The target is 2-amino-4-hydroxy-6-hydroxymethyldihydropteridine diphosphokinase from Prevotellaceae.

Target sequence: MEKTNEHIITACVGTNVDHQSNITKAREILDSTFADCRFSRVMQTLPIGMENTNVRFANMLVVFKSTFDTEEVVSTLKHIEALCGDTRIARRRGEIVMDIDMLKYDEERFHLSDWQRHYVKALMEEMQLLQLTNV

Starting nanobody, numbered sequentially along the chain: QVQLVESGGGLVRTGGSLRLSCAASGSLGGLYRAKWYRQAPGLQREWIATIYVLGQVDYASSVEGRFTGSRENEETVYLYLNNLEPEDTAVYYCEVFSVILFRTYWGQGTQVTVSS

Backbone model:
């Protein structure tokens, strides 16, 4: 009964190194782990508040289904970051190989300040606005 | 180098059942997604089922309720075919993506023939 309930999750994905390779890896691993993945287009963004801004991020959103609860989803996403090669050592060098954060679990929102970021708003509208504008 | 081998195909009458297996010749690292496909002569390859890394299974509408996919150990994936119909006649293939190896493997297929 509880084991068959599916939830709909939205997460954001980001990397500032080897964009195409790391986004491709993230897509494949996410698509293999969770059901019904839908991916947004990728946007290039600049890091907020960094003076040495030659480093760009690639960001996308993913929407997927899972029977996991919120803790299990977050734990799985952190495991996927590591499988993509993200490490504390790389982050100390300023390299964010893979960052995947849950933004929404069914109707519950997470990382509320991130919802105000321009790329999140734009990609959320592209993926979810079709449902809202059809009303 | 990992190779996948499908087995369990054969000749069966309408309404019959078969169990297909897809076994890896080496370690897949325990984290893998499997898909089953089939291809009848002259037709395009058809997706049948996806068995996700964490155990959820999705099915094509043409087989839902009749076929069951499962992972029963780290090296073998199964597809249980029930209530078989002549239209299910095809070569059945497994495809495995290993998360650890970041690589996709295909089997060579196993023939299923359903007679009326």
């Amino acid at each position: 009964m509880e084991k068959t309930n599916e939830h709909i999750i939205t997460a954001c994905v980001g990397t500032n190194v080897d964009h195409q390779s790391n986004i491709t890896k993230a897509r494949e691993i996410l698509d293999s782990t969770f059901a019904d993945c839908r991916f947004s287009r990728v946007m290039q963004t600049l890091p907020i508040g960094m003076e040495n801004t030659n480093v760009r991020f690639a960001n996308m959103l993913v929407v997927f289904k899972s029977t996991f609860d919120t803790e299990e989803v977050v734990s799985t996403l952190k495991h996927i970051e590591a499988l993509c090669g993200d490490t504390r050592i790389a982050r100390r060098r300023g390299e964010i190989v893979m960052d995947i954060d849950m933004l929404k679990y069914d109707e519950e929102r997470f990382h509320l300040s991130d919802w105000q970021r321009h790329y999140v708003k734009a990609l959320m509208e592209e993926m979810q606005l079709l449902q809202l504008t059809n009303v | 180098q990992v190779q996948l081998v499908e087995s369990g195909g054969g000749l069966v009458r309408t309404g019959g059942s078969l169990r297909l297996s897809c076994a890896a010749s080496g370690s897949l690292g325990g984290l893998y997604r499997a898909k089953w496909y089939r291809q009848a002569p002259g037709l395009q390859r058809e997706w049948i089922a996806t068995i996700y890394v964490l155990g959820q299974v999705d099915y094509a509408s043409s087989v839902e309720g009749r076929f069951t996919g499962s992972r029963e150990n780290e090296e073998t994936v199964y597809l249980y075919l029930n209530n078989l119909e002549p239209e299910d006649t095809a070569v059945y293939y497994c495809e495995v993506f290993s998360v650890i190896l970041f690589r996709t493997y295909w089997g060579q297929g196993t023939q299923v023939t359903v007679s009326s």

Every structure described here, and every gain, loss or tie, is a computational estimate rather than a measurement.

The first design changes F to H at position 102 and T to R at position 104, both in CDR3. Predicted engagement of the target wanes sharply against the starting nanobody, which remains the reference. Binder F102 lies against target K25, E28 and I29, while T104 has no lasting contact. The variant cannot be placed reliably. Histidine may cover this helical surface less well than the more hydrophobic phenylalanine, though the new arginine could also be responsible.

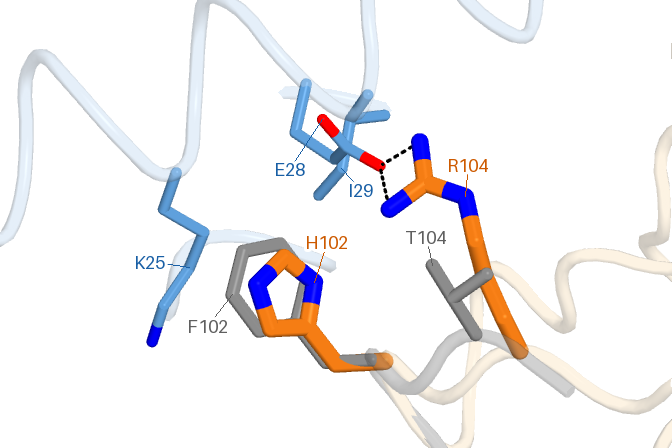
F to H at position 102 and T to R at position 104 near target K25, E28 and I29, with old side chains gray, new ones orange and target residues blue. Dashes in these pictures mark polar contacts in a single prediction; the text follows the consensus of the predictions, so the two can differ.

The next design changes Y to S at position 52 and L to Y at position 54, in CDR2. Judged against the reference, its predicted hold is much looser. Binder Y52 covers target T33, F34 and A35, and L54 meets T33 and F68. No dependable binding arrangement emerges for the variant, suggesting that a ring added at 54 cannot stand in for the one removed at 52.

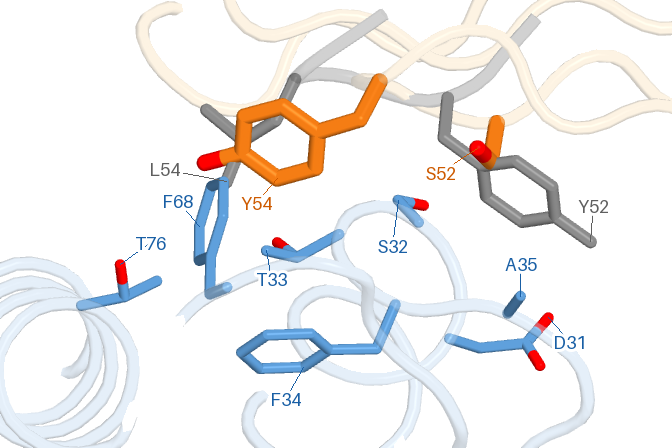
Y to S at position 52 and L to Y at position 54, beside target T33, F34, A35 and F68.

Changing F to M at position 97 and F to I at position 102 looks, in silico, like a large downgrade. In the reference, these CDR3 rings together cover target K25, E28, I29 and S32. The variant's position on the target is uncertain. Both replacements are hydrophobic, so the broad, flat shape of at least one ring probably matters.

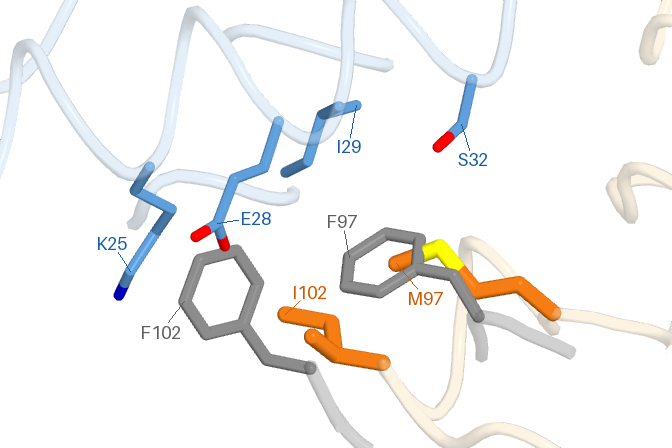
F to M at position 97 and F to I at position 102, with target K25, E28, I29 and S32.

With G to L at position 29 and Q to G at position 56, predicted binding holds about level, and the reference is kept. Binder position 29, in CDR1, makes no persistent contact as either residue. In CDR2, glycine gives up the hydrogen bond from Q56 to target E6. That bond appears dispensable here, unless the leucine offsets its loss.

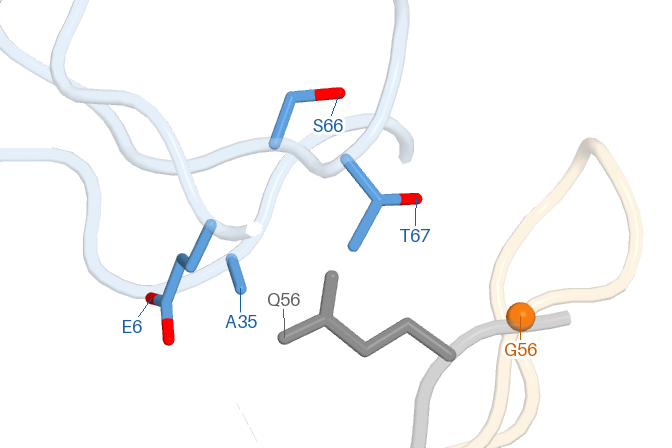
Q to G at position 56, near target E6, A35, S66 and T67.

With L to I at position 31, in CDR1, modelled engagement intensifies, and this design becomes the reference. Binder L31 only grazes target H79 and L83, and I31 has no consistent contact, so the benefit seems indirect. Neighboring binder Y32 now rests against target I29 and S32 and hydrogen-bonds to T33, while binder V53 loses its packing and backbone hydrogen bond with S32. Isoleucine branches closer to the backbone than leucine and may reshape the loop.

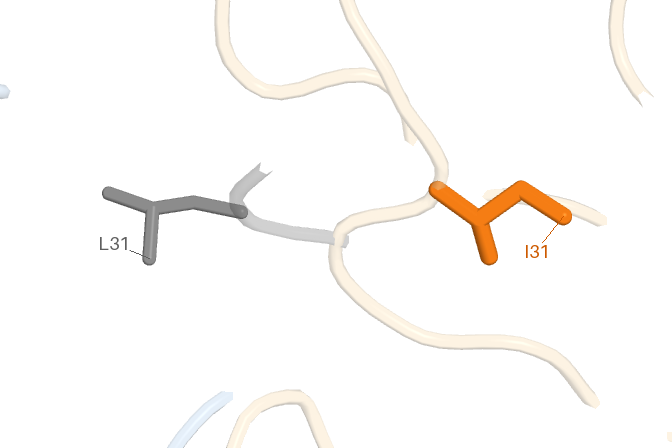
L to I at position 31, with the old binder laid onto the new pose and no target residue close enough to be drawn.

Changing Y to W at position 52 and L to I at position 54 gives a looser predicted hold than the reference. Tryptophan keeps the tyrosine's contacts with target S32, F34 and A35 and adds T33, whereas I54 loses T33 and keeps F68. Binder R33 also loses its salt bridge to target E28, although binder D58 escapes a like-charge approach to target D36. The larger ring may displace its neighbors, but the two changes cannot be separated.

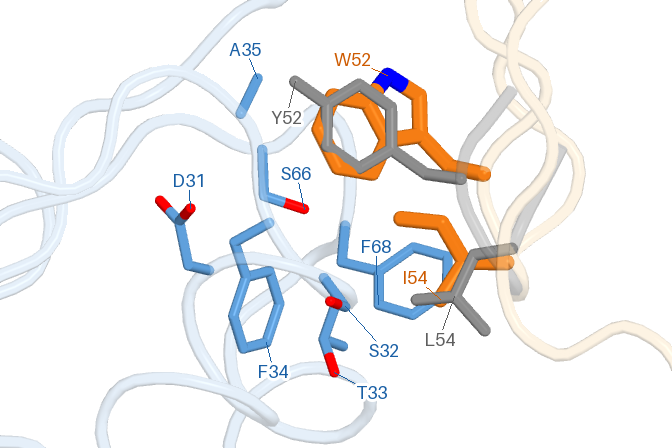
Y to W at position 52 and L to I at position 54, among target S32, T33, F34, A35 and F68.

A design with R to A at position 33 and L to V at position 54 is computed to be a large downgrade. Binder R33, in CDR1, forms a salt bridge with target E28 and a hydrogen bond with S32; alanine merely touches S32. V54 retains target T33 and F68 and adds F34, but the whole binder shifts, separating its Y52 from target S32 and its F97 from E28. Shortening both side chains may remove support that sets the binding orientation.

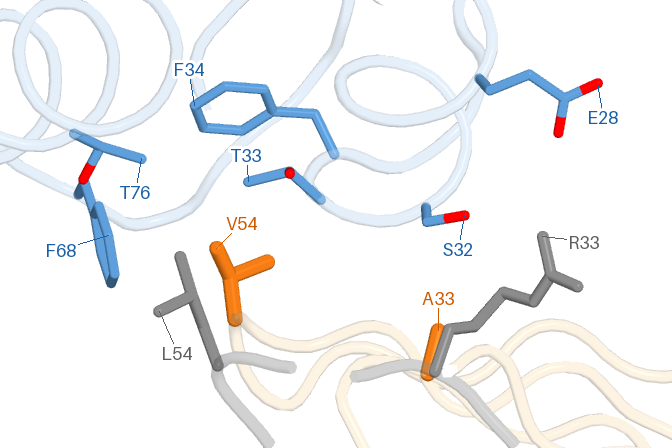
R to A at position 33 and L to V at position 54, with target E28, S32, T33, F34 and F68.

Predicted binding worsens greatly with V to W at position 99. This CDR3 valine nestles against the hydrophobic side chains of target I29 and L83. With tryptophan, no credible complex is found. As this is the only change, a likely reading is that the site has too little room for so large a ring.

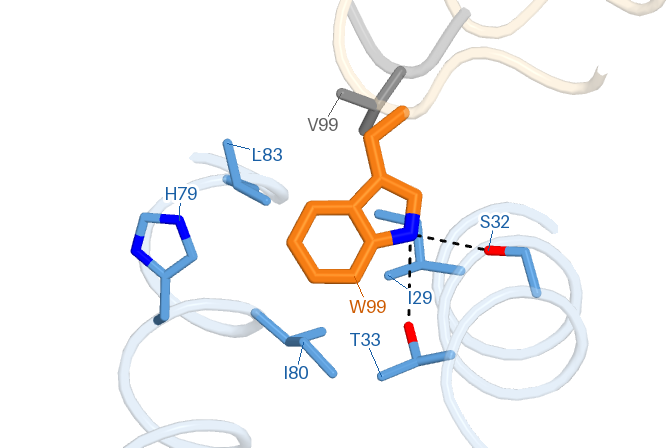
V to W at position 99, near target I29, H79, I80 and L83.

With Y to F at position 32 and I to E at position 100, predicted engagement persists essentially unchanged, and the reference stays. Binder F32 still meets target I29, S32 and L83 but loses T33, having no hydroxyl for the hydrogen bond. Position 100 stays clear of the target. Elsewhere, binder V53 regains its backbone bond to target S32, F102 reaches T24, and F97 leaves S32. These exchanges may roughly cancel.

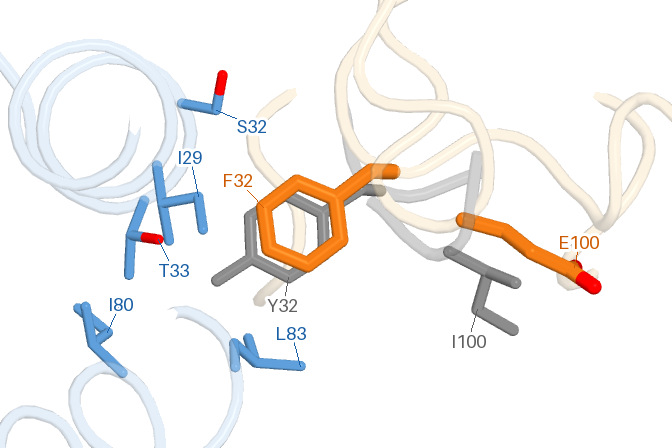
Y to F at position 32 and I to E at position 100, with target I29, S32, T33 and L83.

Pairing Y to F at position 32 with F to T at position 97 leaves the modelled hold far looser than the reference's. Binder Y32 normally spans target I29, S32, T33 and L83, and F97 covers E28 and S32. The variant has no well-defined placement. Since F32 was tolerated in the previous design, suspicion falls on the small, polar threonine, which offers much less surface than a ring.

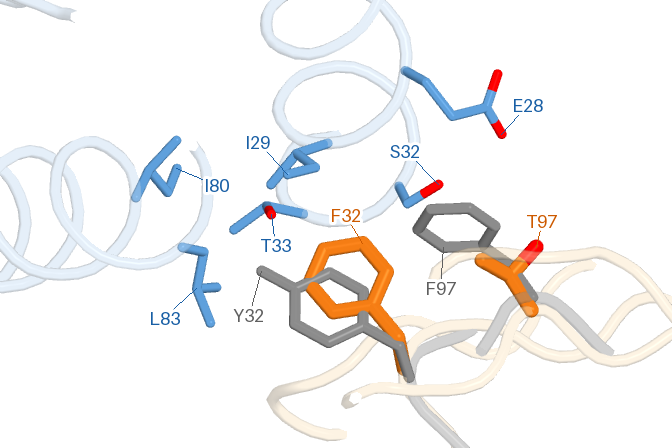
Y to F at position 32 and F to T at position 97, laid onto the earlier design's pose near target E28, I29, S32 and T33.

Changing Y to M at position 52 and Q to L at position 56 looks like a large downgrade in silico. In the reference, binder Y52 sits against target S32, F34 and A35, while Q56 only brushes E6 and A35. The new complex cannot be modelled with confidence. Given the glutamine's marginal contact, trading a rigid ring for flexible methionine is the likelier cause.

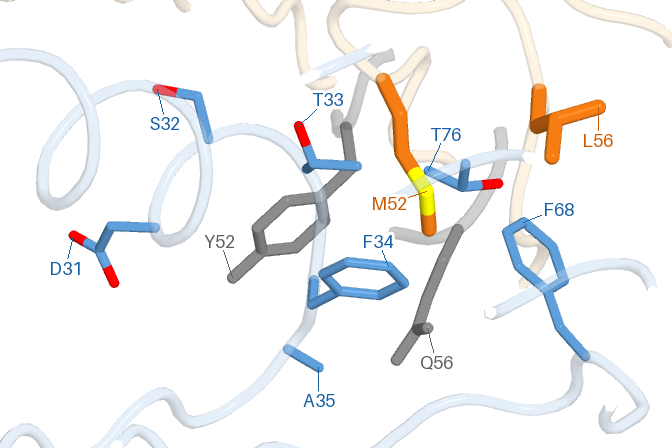
Y to M at position 52 and Q to L at position 56, with target S32, T33, F34 and A35.

With V to D at position 99, predicted binding worsens. Aspartate hardly reaches target I29 and L83, which valine contacts closely. Binder R33 loses its salt bridge to target E28 and binder Y52 leaves S32, while the like-charge approach of binder D58 to target D36 disappears. A carboxylate is costly to bury against hydrocarbon, so this site seems to need a nonpolar side chain as well as a compact one.

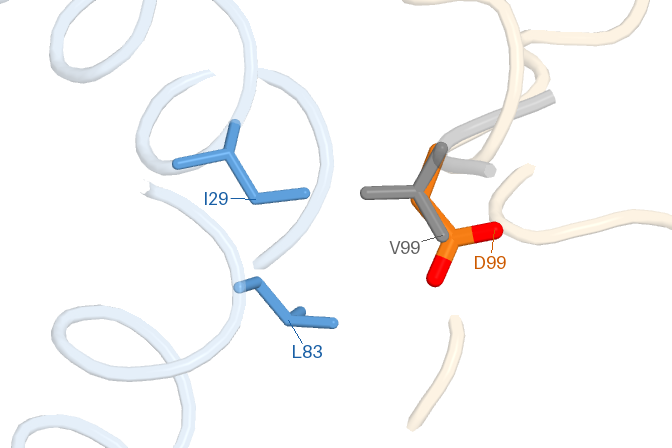
V to D at position 99, beside target I29 and L83.

With Q to S at position 56 and F to L at position 97, computed engagement wanes steeply. Binder Q56 is peripheral in the reference, whereas F97 lies on target E28 and S32. No trustworthy arrangement is obtained for the variant. Leucine joins methionine and threonine as replacements at 97 in poorly scoring designs, which points to a need for the ring, although each came with another change.

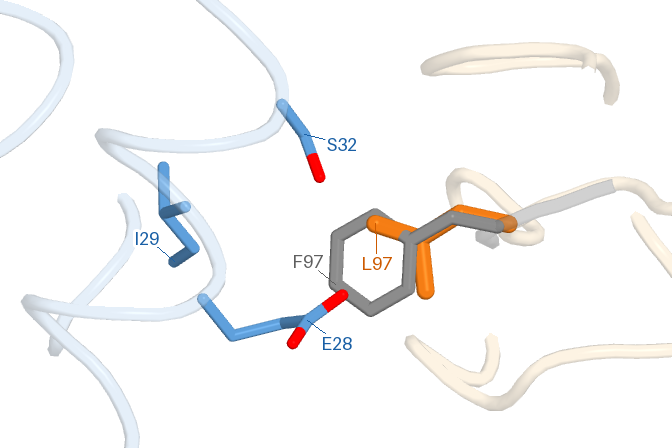
F to L at position 97, laid onto the earlier design's pose beside target E28, I29 and S32.

Judged against the reference, a design with Y to F at position 32 and Y to R at position 52 has a far looser predicted hold. Its placement is unresolved, so the fate of these tyrosines' contacts, along target I29 to A35 and at L83, is unknown. F32 has been tolerated before, making the flexible, charged arginine the more plausible misfit against target F34 and A35.

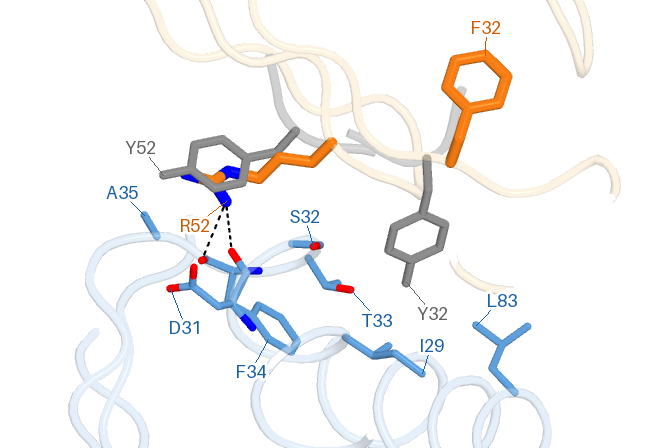
Y to F at position 32 and Y to R at position 52, with target I29, S32, F34, A35 and L83.

Changing L to I at position 54 and L to Q at position 101 is a computed upgrade, and both changes pass into the new reference. Binder I54 keeps target T33 and F68 and adds F34, while position 101, in CDR3, makes no lasting contact either way. Binder Y52 gains target T33, and V53 recovers its packing and backbone bond with S32. Binder Y32 gives up target I29, S32 and its bond to T33. Isoleucine may fit better beside Y52 than it did beside W52, though Q101 could contribute too.

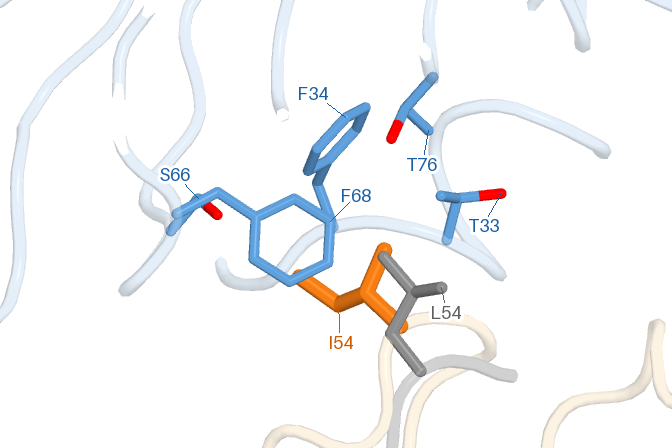
L to I at position 54, against target T33, F34 and F68.

With D to G at position 58 and T to S at position 104, predicted binding improves, and the reference takes on both changes. Binder D58, in CDR2, lies near the negative charges of target E6 and D36. Neither G58 nor either residue at 104 has a persistent contact. Relief of repulsion is a plausible explanation, although the glycine is not tested alone.

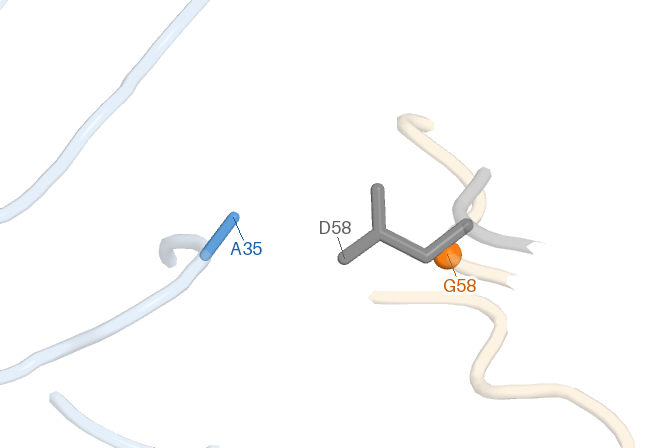
D to G at position 58, near target A35.

With Q to S at position 56 and F to W at position 102, predicted engagement wanes markedly, and neither change is kept. In this reference, binder Q56 hydrogen-bonds to target E6 and the backbone of T67, and also rests against T67; F102 lies on K25 and E28. The variant finds no reliable position. Serine may be too short for those bonds, tryptophan too bulky for the helix face, or both.

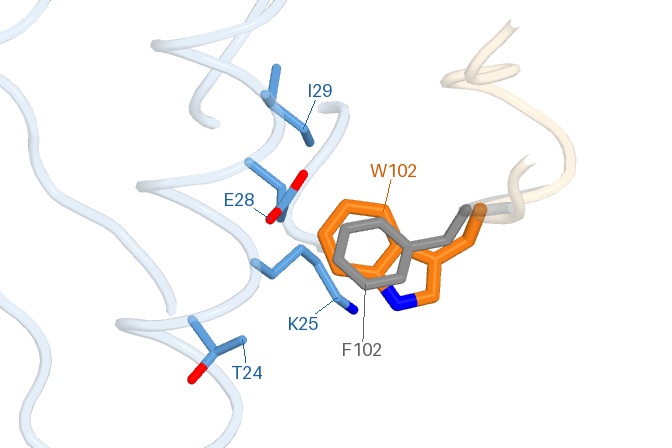
F to W at position 102, with target T24, K25, E28 and I29.

The best design overall carries I31, I54, G58, Q101 and S104. It is predicted to bind far better than the starting nanobody, and its interface is modelled with confidence.

Final sequence: QVQLVESGGGLVRTGGSLRLSCAASGSLGGIYRAKWYRQAPGLQREWIATIYVIGQVGYASSVEGRFTGSRENEETVYLYLNNLEPEDTAVYYCEVFSVIQFRSYWGQGTQVTVSS

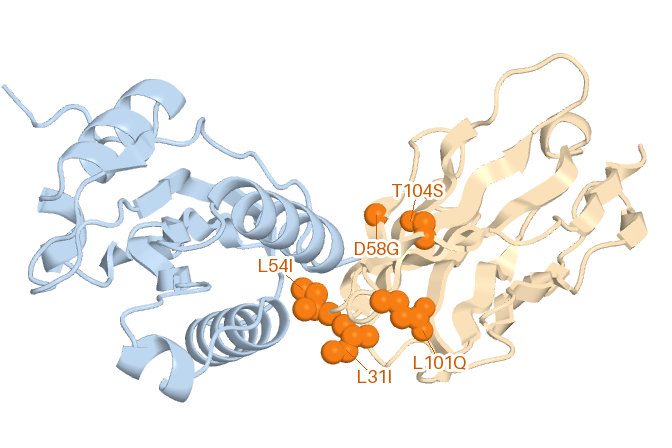
The whole final complex, with the target pale blue, the binder pale orange and side chains that differ from the start as orange spheres.

The predictions favor a binder that covers the target from K25 to A35 with closely fitting, largely nonpolar side chains. In CDR3, they favor phenylalanine at 97, over target E28 and S32, and at 102, over K25 and E28. In CDR2, they favor tyrosine at 52, over T33, F34 and A35. Every design replacing one of these rings fares worse, though always alongside another change. The evidence is more direct at binder position 99, where compact, hydrophobic valine suits target I29 and L83, and both tryptophan and aspartate are best avoided.

Around this core, the predictions favor isoleucine at binder position 31, which finally rests on target L83, and at 54, against T33, F34 and F68. Binder V53 supplies a backbone hydrogen bond to target S32, and Q56 bonds to E6 and T67, though it appears less essential early on. Binder R33 seems worth retaining against target S32, even though its salt bridge is absent from the final model. Near target E6 and D36, the predictions lean toward a small, uncharged residue at binder position 58 and away from an acidic one.